# Side-chain replacements in an antibody Fv against a cyclophilin-like protein

The target was a cyclophilin-like domain-containing protein from *Holdemania filiformis*.

Target sequence: MRIQIESETVTILCELNDSQAAADLVVQLPLTIEVENFSTNEKTFYPPEKLDISDAQLANAEKGTLAYYSPWADVVLFYDHFGQGSQLYELGQVIDGIDEIEALSGTITITVSE

Starting Fv: VH: EVQLVQSGAEVKKPGASVKVSCKASGYTFTGGNMYWVRQAPGQGLEWIGEINLYRGKANFNEKFKSRATLTVDTSTSTAYLELSSLRSEDTAVYYCARDRPFDYWGQGTLVTVSS VL: DIQMTQSPSSLSASVGDRVTITCKASQNVKYALAWFQQKPGKAPKGLIYSADTLESGVPSRFSGSGSGTDFTLTISSLQPEDFATYYCQQAYRNTITFGQGTKVEIK

Folding the sequences together gives this model.
């Protein structure tokens, strides 16, 4: 399953894995929502409903990783290295636009991509 | 086992600076973030800031941004908080904590600012 | 800034009582809400994250509920080891703030 994340100037395409968490994100699309920068390596947004991580794998996050941090219930798009952290679960990977992640800001739209 | 061990208590005069250390063991130091929180006597918890342990980049509560410095030394697996221009209201126990949502906490460092 | 207001500021209860502590956020923080327990002279300890998810190793008598602006921590049957101060914490959108704390005293 592929999703598209867009701002006015940036388009990112992600390939999602087959976890329940990824499916739970897809069910909530389309979204128009705010993205925020976190730390020096993350773009984050908050889906309206929590994702089920019962079958999800812990992420080993690097540039282009899409993950879910269950304690804060935010989806994280990494634009630089993070590595492993407790309760950070992989949702998928960026397949196009990886170098534009850091420019993502403000209001974004998230849609299923065919 | 994950452990965060902080430096000992400090007594400082107003206007001085203090540097608190937080040494990590039992996990890879260069991943994730280190958070700093303080607690004044009889009061609640206050977030000071965070530092990415891989990049050494920091983000601060605006209240502390002009006076606080966060650094890391990966060779010793140690994070540091430095707070300058100390005032009596900076008297508190200072904690380091690791990861989101603060899974591991240091034992705390009492900093007393008195004239 | 997002303000977190806890109620009550303190309470006394007997062993076996059901205790309820509330936390109100000044704006919608979604599910980015955690609860901490702190005993005198000790660092805080995490109890609940994502508003309602119990941390590993925390007794099942602790539970959390709510989303958005109104959150509750419940202790279903208070034990002697539960006397402590409890804090809520929001971590929404690059900010971290704590409630002022609720002191629970055991009779």

All structures and binding effects here were computed and would need experimental confirmation. H: and L: mark the antibody's heavy and light chains, each numbered sequentially; unprefixed residues belong to the target.

The starting Fv placed CDR-H3 against Phe38, Tyr69, Pro71 and Trp72, beside the acidic Glu42 and Asp74. CDR-H2 reached Asp80 and His81, while the light chain extended to Glu36, Tyr46 and Lys50. This design was the first template, the best so far, on which candidates were built.

## H:Asn33Asp/H:Asp99Ser/H:Arg100Tyr/L:Tyr31Asp

H:Arg100 lay among Phe38, Tyr69 and Trp72, forming salt bridges with Glu42 and Asp74. H:Asn33 grazed Ser39, H:Asp99 grazed Tyr69 and Ser86, and L:Tyr31 met Lys50.

The predicted effect on binding was strongly unfavorable. No reliable pose emerged, possibly because tyrosine could not compensate the two carboxylates.

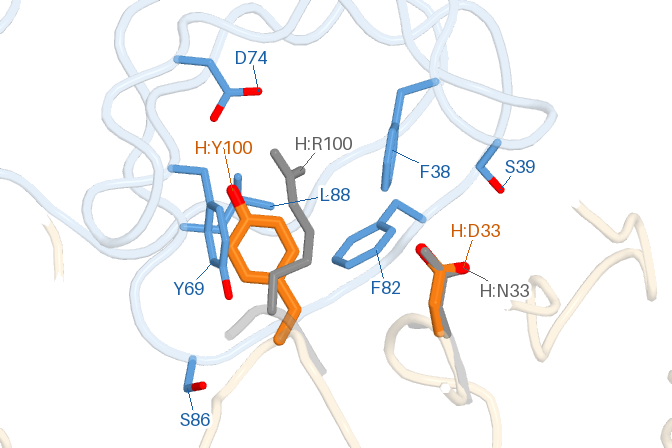
H:Arg100Tyr and H:Asn33Asp, overlaid on the template's pose near Phe38, Ser39 and Asp74, with old side chains gray, new ones orange and target residues blue. Only one of the repeated predictions is pictured each time, with dashes for its possible hydrogen bonds; the text follows the consensus of the predictions, so the two can differ.

## H:Asn33Arg/H:Asn52His/L:Ser50Leu/L:Arg93Glu

L:Ser50 hydrogen-bonded to the backbone of Ser70 and Pro71, and L:Arg93 paired with Glu36. Both asparagines made only glancing contact.

Predicted binding moved sharply downward, and the complex could not be placed with confidence. Leucine lacks serine's hydroxyl, and glutamate may have repelled Glu36.

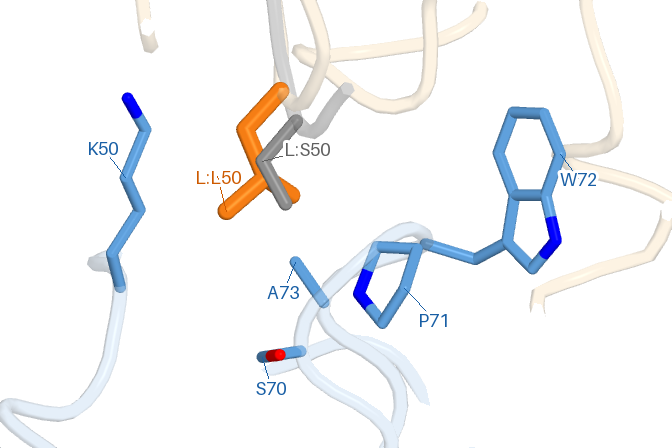
L:Ser50Leu beside Ser70 and Pro71.

## H:Lys57Leu/H:Arg100Trp/L:Ala32Ile/L:Tyr92Glu

H:Lys57 rested on Thr40, L:Ala32 on Trp72 and L:Tyr92 on Tyr46, while H:Arg100 bridged Glu42 and Asp74.

In modelled binding, this candidate was a long step backward, with no dependable pose. Removing two cations and adding an anion probably suited this acidic surface poorly.

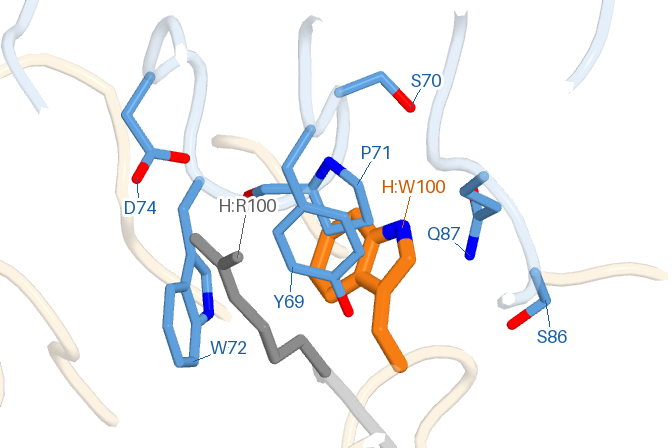
H:Arg100Trp, overlaid on the template's pose near Tyr69, Trp72 and Asp74.

## H:Tyr54Glu/L:Tyr31Ile

H:Tyr54 leaned against His81, and L:Tyr31 against Lys50.

With both replaced, predicted affinity fell steeply and the pose became uncertain. Either ring may have supplied packing that its replacement could not.

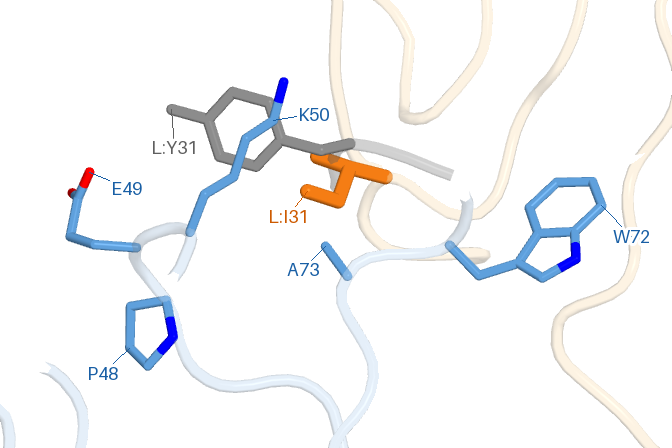
L:Tyr31Ile near Lys50 and Trp72.

## H:Arg55Val/L:Ser50Val

H:Arg55 formed a salt bridge with Asp80, and L:Ser50 bonded to the backbone around Pro71.

Computed affinity stood far below the template's, without a trustworthy pose. Both candidates lacking the L:Ser50 hydroxyl had now fared badly, suggesting a need for a small polar residue there.

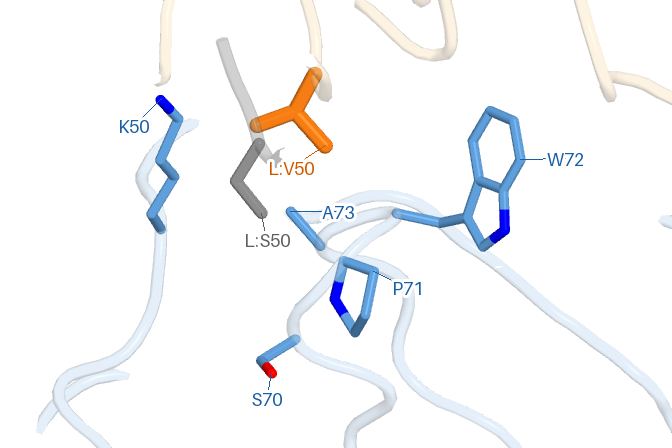
L:Ser50Val beside Ser70 and Pro71.

## H:Gly31Asp/H:Pro101Leu/L:Ala32Arg/L:Ala91Ser

H:Gly31 brushed Phe82, H:Pro101 covered Tyr69 and Pro71, and both alanines touched Trp72.

The predicted effect was favorable, and this candidate became the template. In a shifted pose, L:Arg32 lay against Phe38 and Trp72, hydrogen-bonded to Tyr46 and paired with Asp74. H:Asp31 bonded to the Gln84 backbone, H:Leu101 met Pro71, and L:Ser91 stayed on Trp72. The added polar contacts may have helped, although no single replacement could be credited.

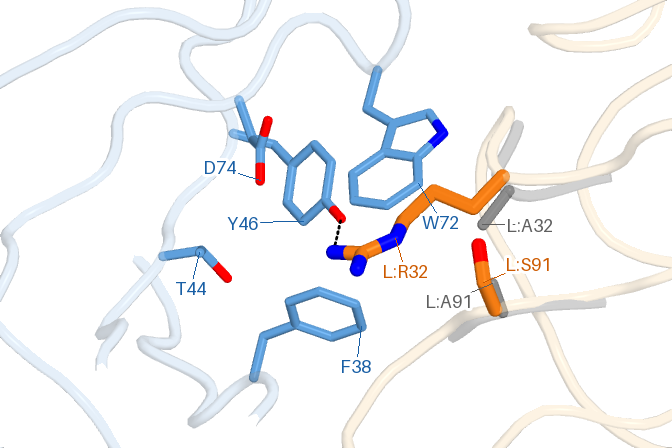
L:Ala32Arg and L:Ala91Ser near Phe38, Trp72 and Asp74, with the old binder overlaid on the new pose.

## H:Lys57Tyr/H:Asn59Arg/H:Arg100Phe/L:Tyr49Glu

H:Arg100 now paired with Glu42 amid Tyr69, Trp72 and Phe82. H:Lys57 contacted Thr40 and Glu102, H:Asn59 skimmed Ser39 and Thr40, and L:Tyr49 rested on Pro71.

Predicted binding went steeply downward, leaving no credible pose. As with tyrosine and tryptophan, an aromatic ring at H:100 apparently could not substitute for the charge, though other replacements accompanied each.

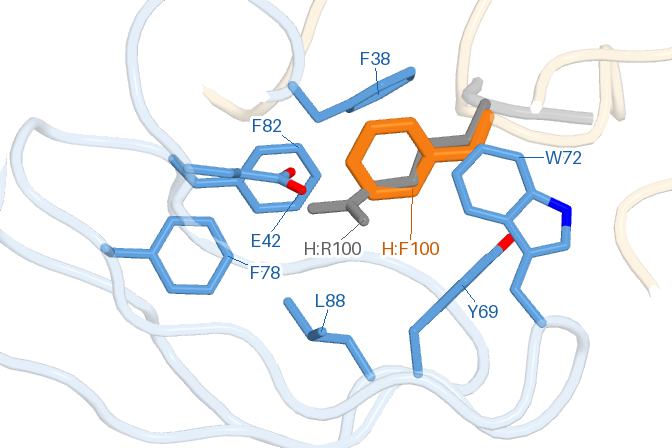
H:Arg100Phe among Glu42, Tyr69, Trp72 and Phe82.

## H:Leu101Trp/L:Tyr49Phe/L:Arg93Gln/L:Asn94Ile

H:Leu101 and L:Tyr49 both touched Pro71. L:Arg93 paired with Glu36, and L:Asn94 contacted Phe38 and the Ser39 backbone.

The combination was a major setback in modelled binding, and its pose was unresolved. Crowding near Pro71 or loss of the Glu36 salt bridge could have been responsible.

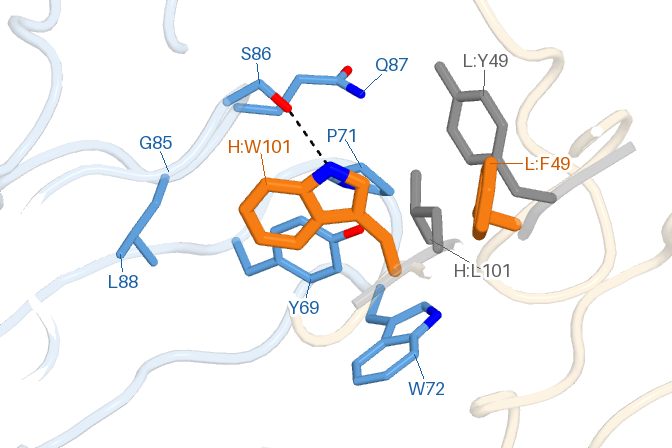
H:Leu101Trp and L:Tyr49Phe around Tyr69, Pro71 and Gln87.

## H:Arg55Ser/L:Tyr92Arg

H:Arg55 was paired with Asp80, and L:Tyr92 lay against Tyr46.

Predicted affinity rose greatly, making this the template. L:Arg92 formed a second salt bridge to Glu36. H:Ser55 scarcely reached Asp80, but H:Lys57 took over that pairing, and L:Tyr31 settled against Lys50 and Trp72. The Fv thus seemed to gain an ion pair while keeping Asp80 compensated.

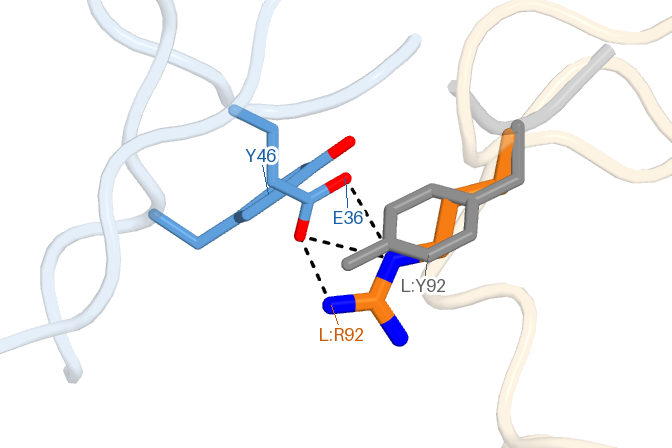
L:Tyr92Arg beside Glu36 and Tyr46.

## H:Arg100Lys/L:Ile96Tyr

H:Arg100 engaged Glu42 and the surrounding rings, whereas L:Ile96 had no stable target contact.

Computed affinity stood above the template's, and both replacements were carried forward. H:Lys100 preserved the salt bridge and aromatic contacts, and L:Tyr96 reached Phe38. The extra packing offered a plausible explanation, but neither change was tested alone.

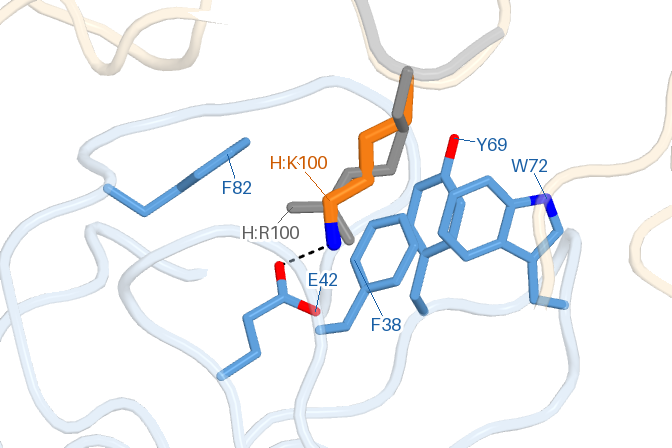
H:Arg100Lys among Glu42, Tyr69, Trp72 and Phe82.

## H:Thr30His/H:Asn52Asp/L:Lys30Ile/L:Arg93Thr

H:Thr30 and H:Asn52 hydrogen-bonded to His81, L:Lys30 lay on Tyr46, and L:Arg93 paired with Glu36.

The predicted effect was markedly unfavorable. L:Ile30 still met Tyr46, but both His81 bonds and the L:93 salt bridge disappeared. These polar losses probably contributed to the decline.

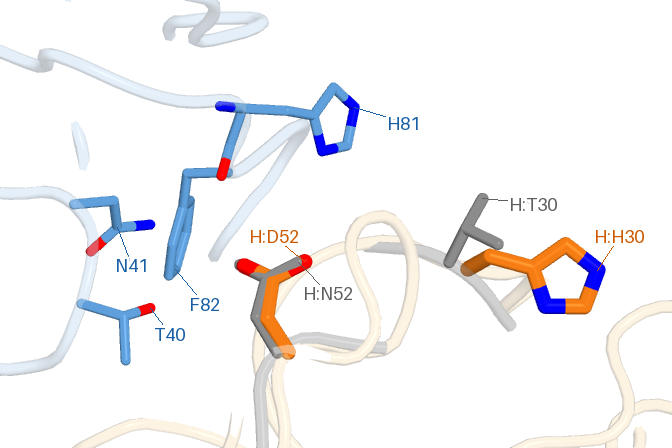
H:Asn52Asp and H:Thr30His near Thr40, Asn41 and His81.

## L:Arg32Gly/L:Asn94Leu

L:Arg32 contacted Phe38, Tyr46, Trp72 and Asp74, while L:Asn94 touched Phe38 and bonded to the Ser39 backbone.

Predicted binding showed no clear movement, so the template was kept. Glycine gave up nearly all the arginine's contacts, and leucine retained only Phe38. New hydrogen bonds from H:Asn59 to Ser39 and from L:Ser91 to Trp72 may have compensated. Despite its many contacts, L:Arg32 appeared dispensable here.

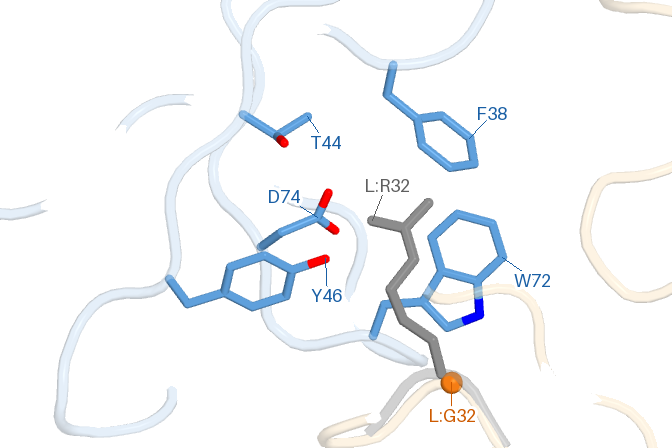
L:Arg32Gly near Tyr46, Trp72 and Asp74.

## H:Leu101Phe/L:Lys30Leu/L:Arg32Tyr/L:Tyr49Phe

H:Leu101 covered Tyr69 and Pro71, L:Lys30 met Tyr46, L:Arg32 paired with Asp74, and L:Tyr49 hydrogen-bonded to Gln87.

Modelled binding took a large step backward, with no convincing pose. Since glycine had been tolerated at L:32, ring bulk or the lost L:Tyr49 hydroxyl seemed likelier causes than the missing arginine.

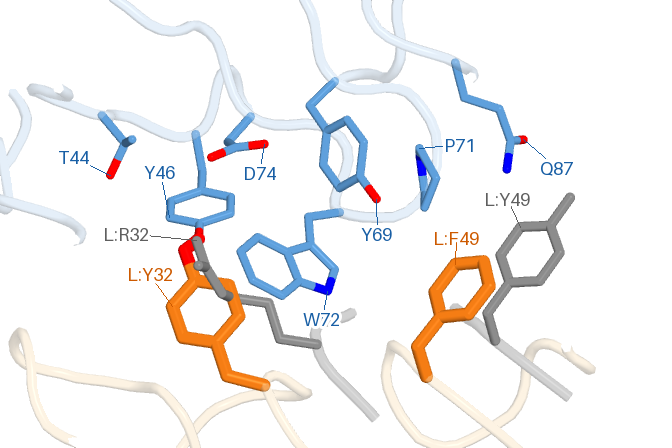
L:Arg32Tyr and L:Tyr49Phe near Trp72, Asp74 and Gln87.

## H:Asp31Trp/L:Ser91Asp

H:Asp31 lay along Gly83 and bonded to the Gln84 backbone; L:Ser91 touched Trp72.

Predicted affinity dropped sharply. H:Trp31 still touched Gln84 but lost the bond, and H:Thr30 lost its bond to His81. L:Asp91 hydrogen-bonded to Trp72, yet burying a carboxylate there may have cost more than it returned.

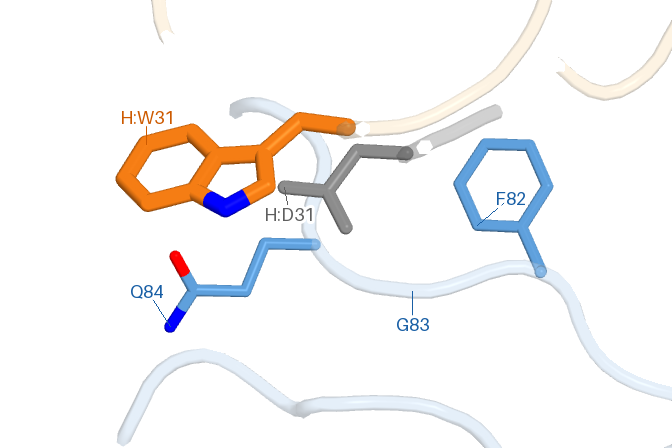
H:Asp31Trp beside Phe82, Gly83 and Gln84.

## H:Ser55Asp/L:Tyr96Lys

H:Ser55 sat at the edge of Asp80, and L:Tyr96 lay against Phe38.

Computed affinity stood below the template's. H:Asp55 brought a like charge close to Asp80, a likely source of repulsion. L:Lys96 still touched Phe38, but L:Asn94 no longer did.

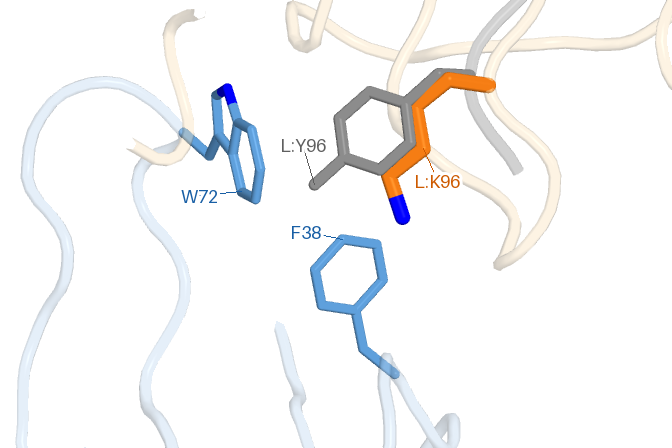
L:Tyr96Lys near Phe38 and Trp72.

## The resulting design

The best design carried H:Gly31Asp/H:Arg55Ser/H:Arg100Lys/H:Pro101Leu and L:Ala32Arg/L:Ala91Ser/L:Tyr92Arg/L:Ile96Tyr. It had a confidently modelled interface and was predicted to bind far better than the starting Fv.

Final Fv: VH: EVQLVQSGAEVKKPGASVKVSCKASGYTFTDGNMYWVRQAPGQGLEWIGEINLYSGKANFNEKFKSRATLTVDTSTSTAYLELSSLRSEDTAVYYCARDKLFDYWGQGTLVTVSS VL: DIQMTQSPSSLSASVGDRVTITCKASQNVKYRLAWFQQKPGKAPKGLIYSADTLESGVPSRFSGSGSGTDFTLTISSLQPEDFATYYCQQSRRNTYTFGQGTKVEIK

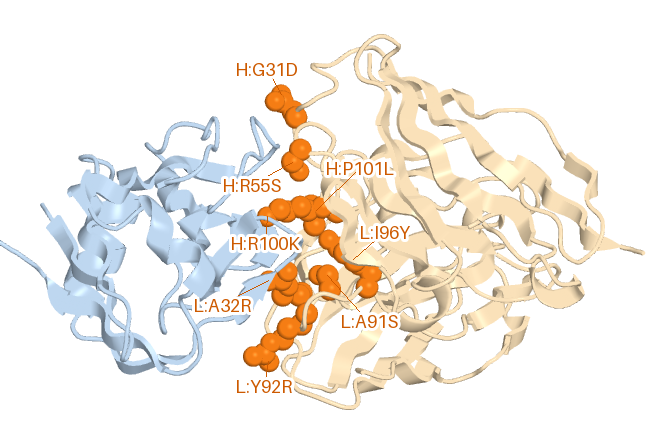
The final complex, with the target pale blue, the binder pale orange and replaced side chains as orange spheres.

## What the target asked of a binder

The predictions favored flexible cations opposite the target's carboxylates: lysine or arginine at H:100 for Glu42, arginines at L:92 and L:93 for Glu36, and H:Lys57 for Asp80. Arginine at L:32 suited Asp74 but appeared optional.

They also favored leucine at H:101 over Tyr69 and Pro71, and tyrosines at L:96, L:31, L:49 and H:54 against Phe38, Trp72, Pro71 and His81, respectively. Small polar residues at L:50, H:31 and H:52 supplied hydrogen bonds to the target's backbone.

They disfavored aromatic rings at H:100, H:101 and H:31, hydrophobic residues at L:50, and added acids at H:52, H:55 and L:91. Because replacements always came in groups, each preference remained an inference.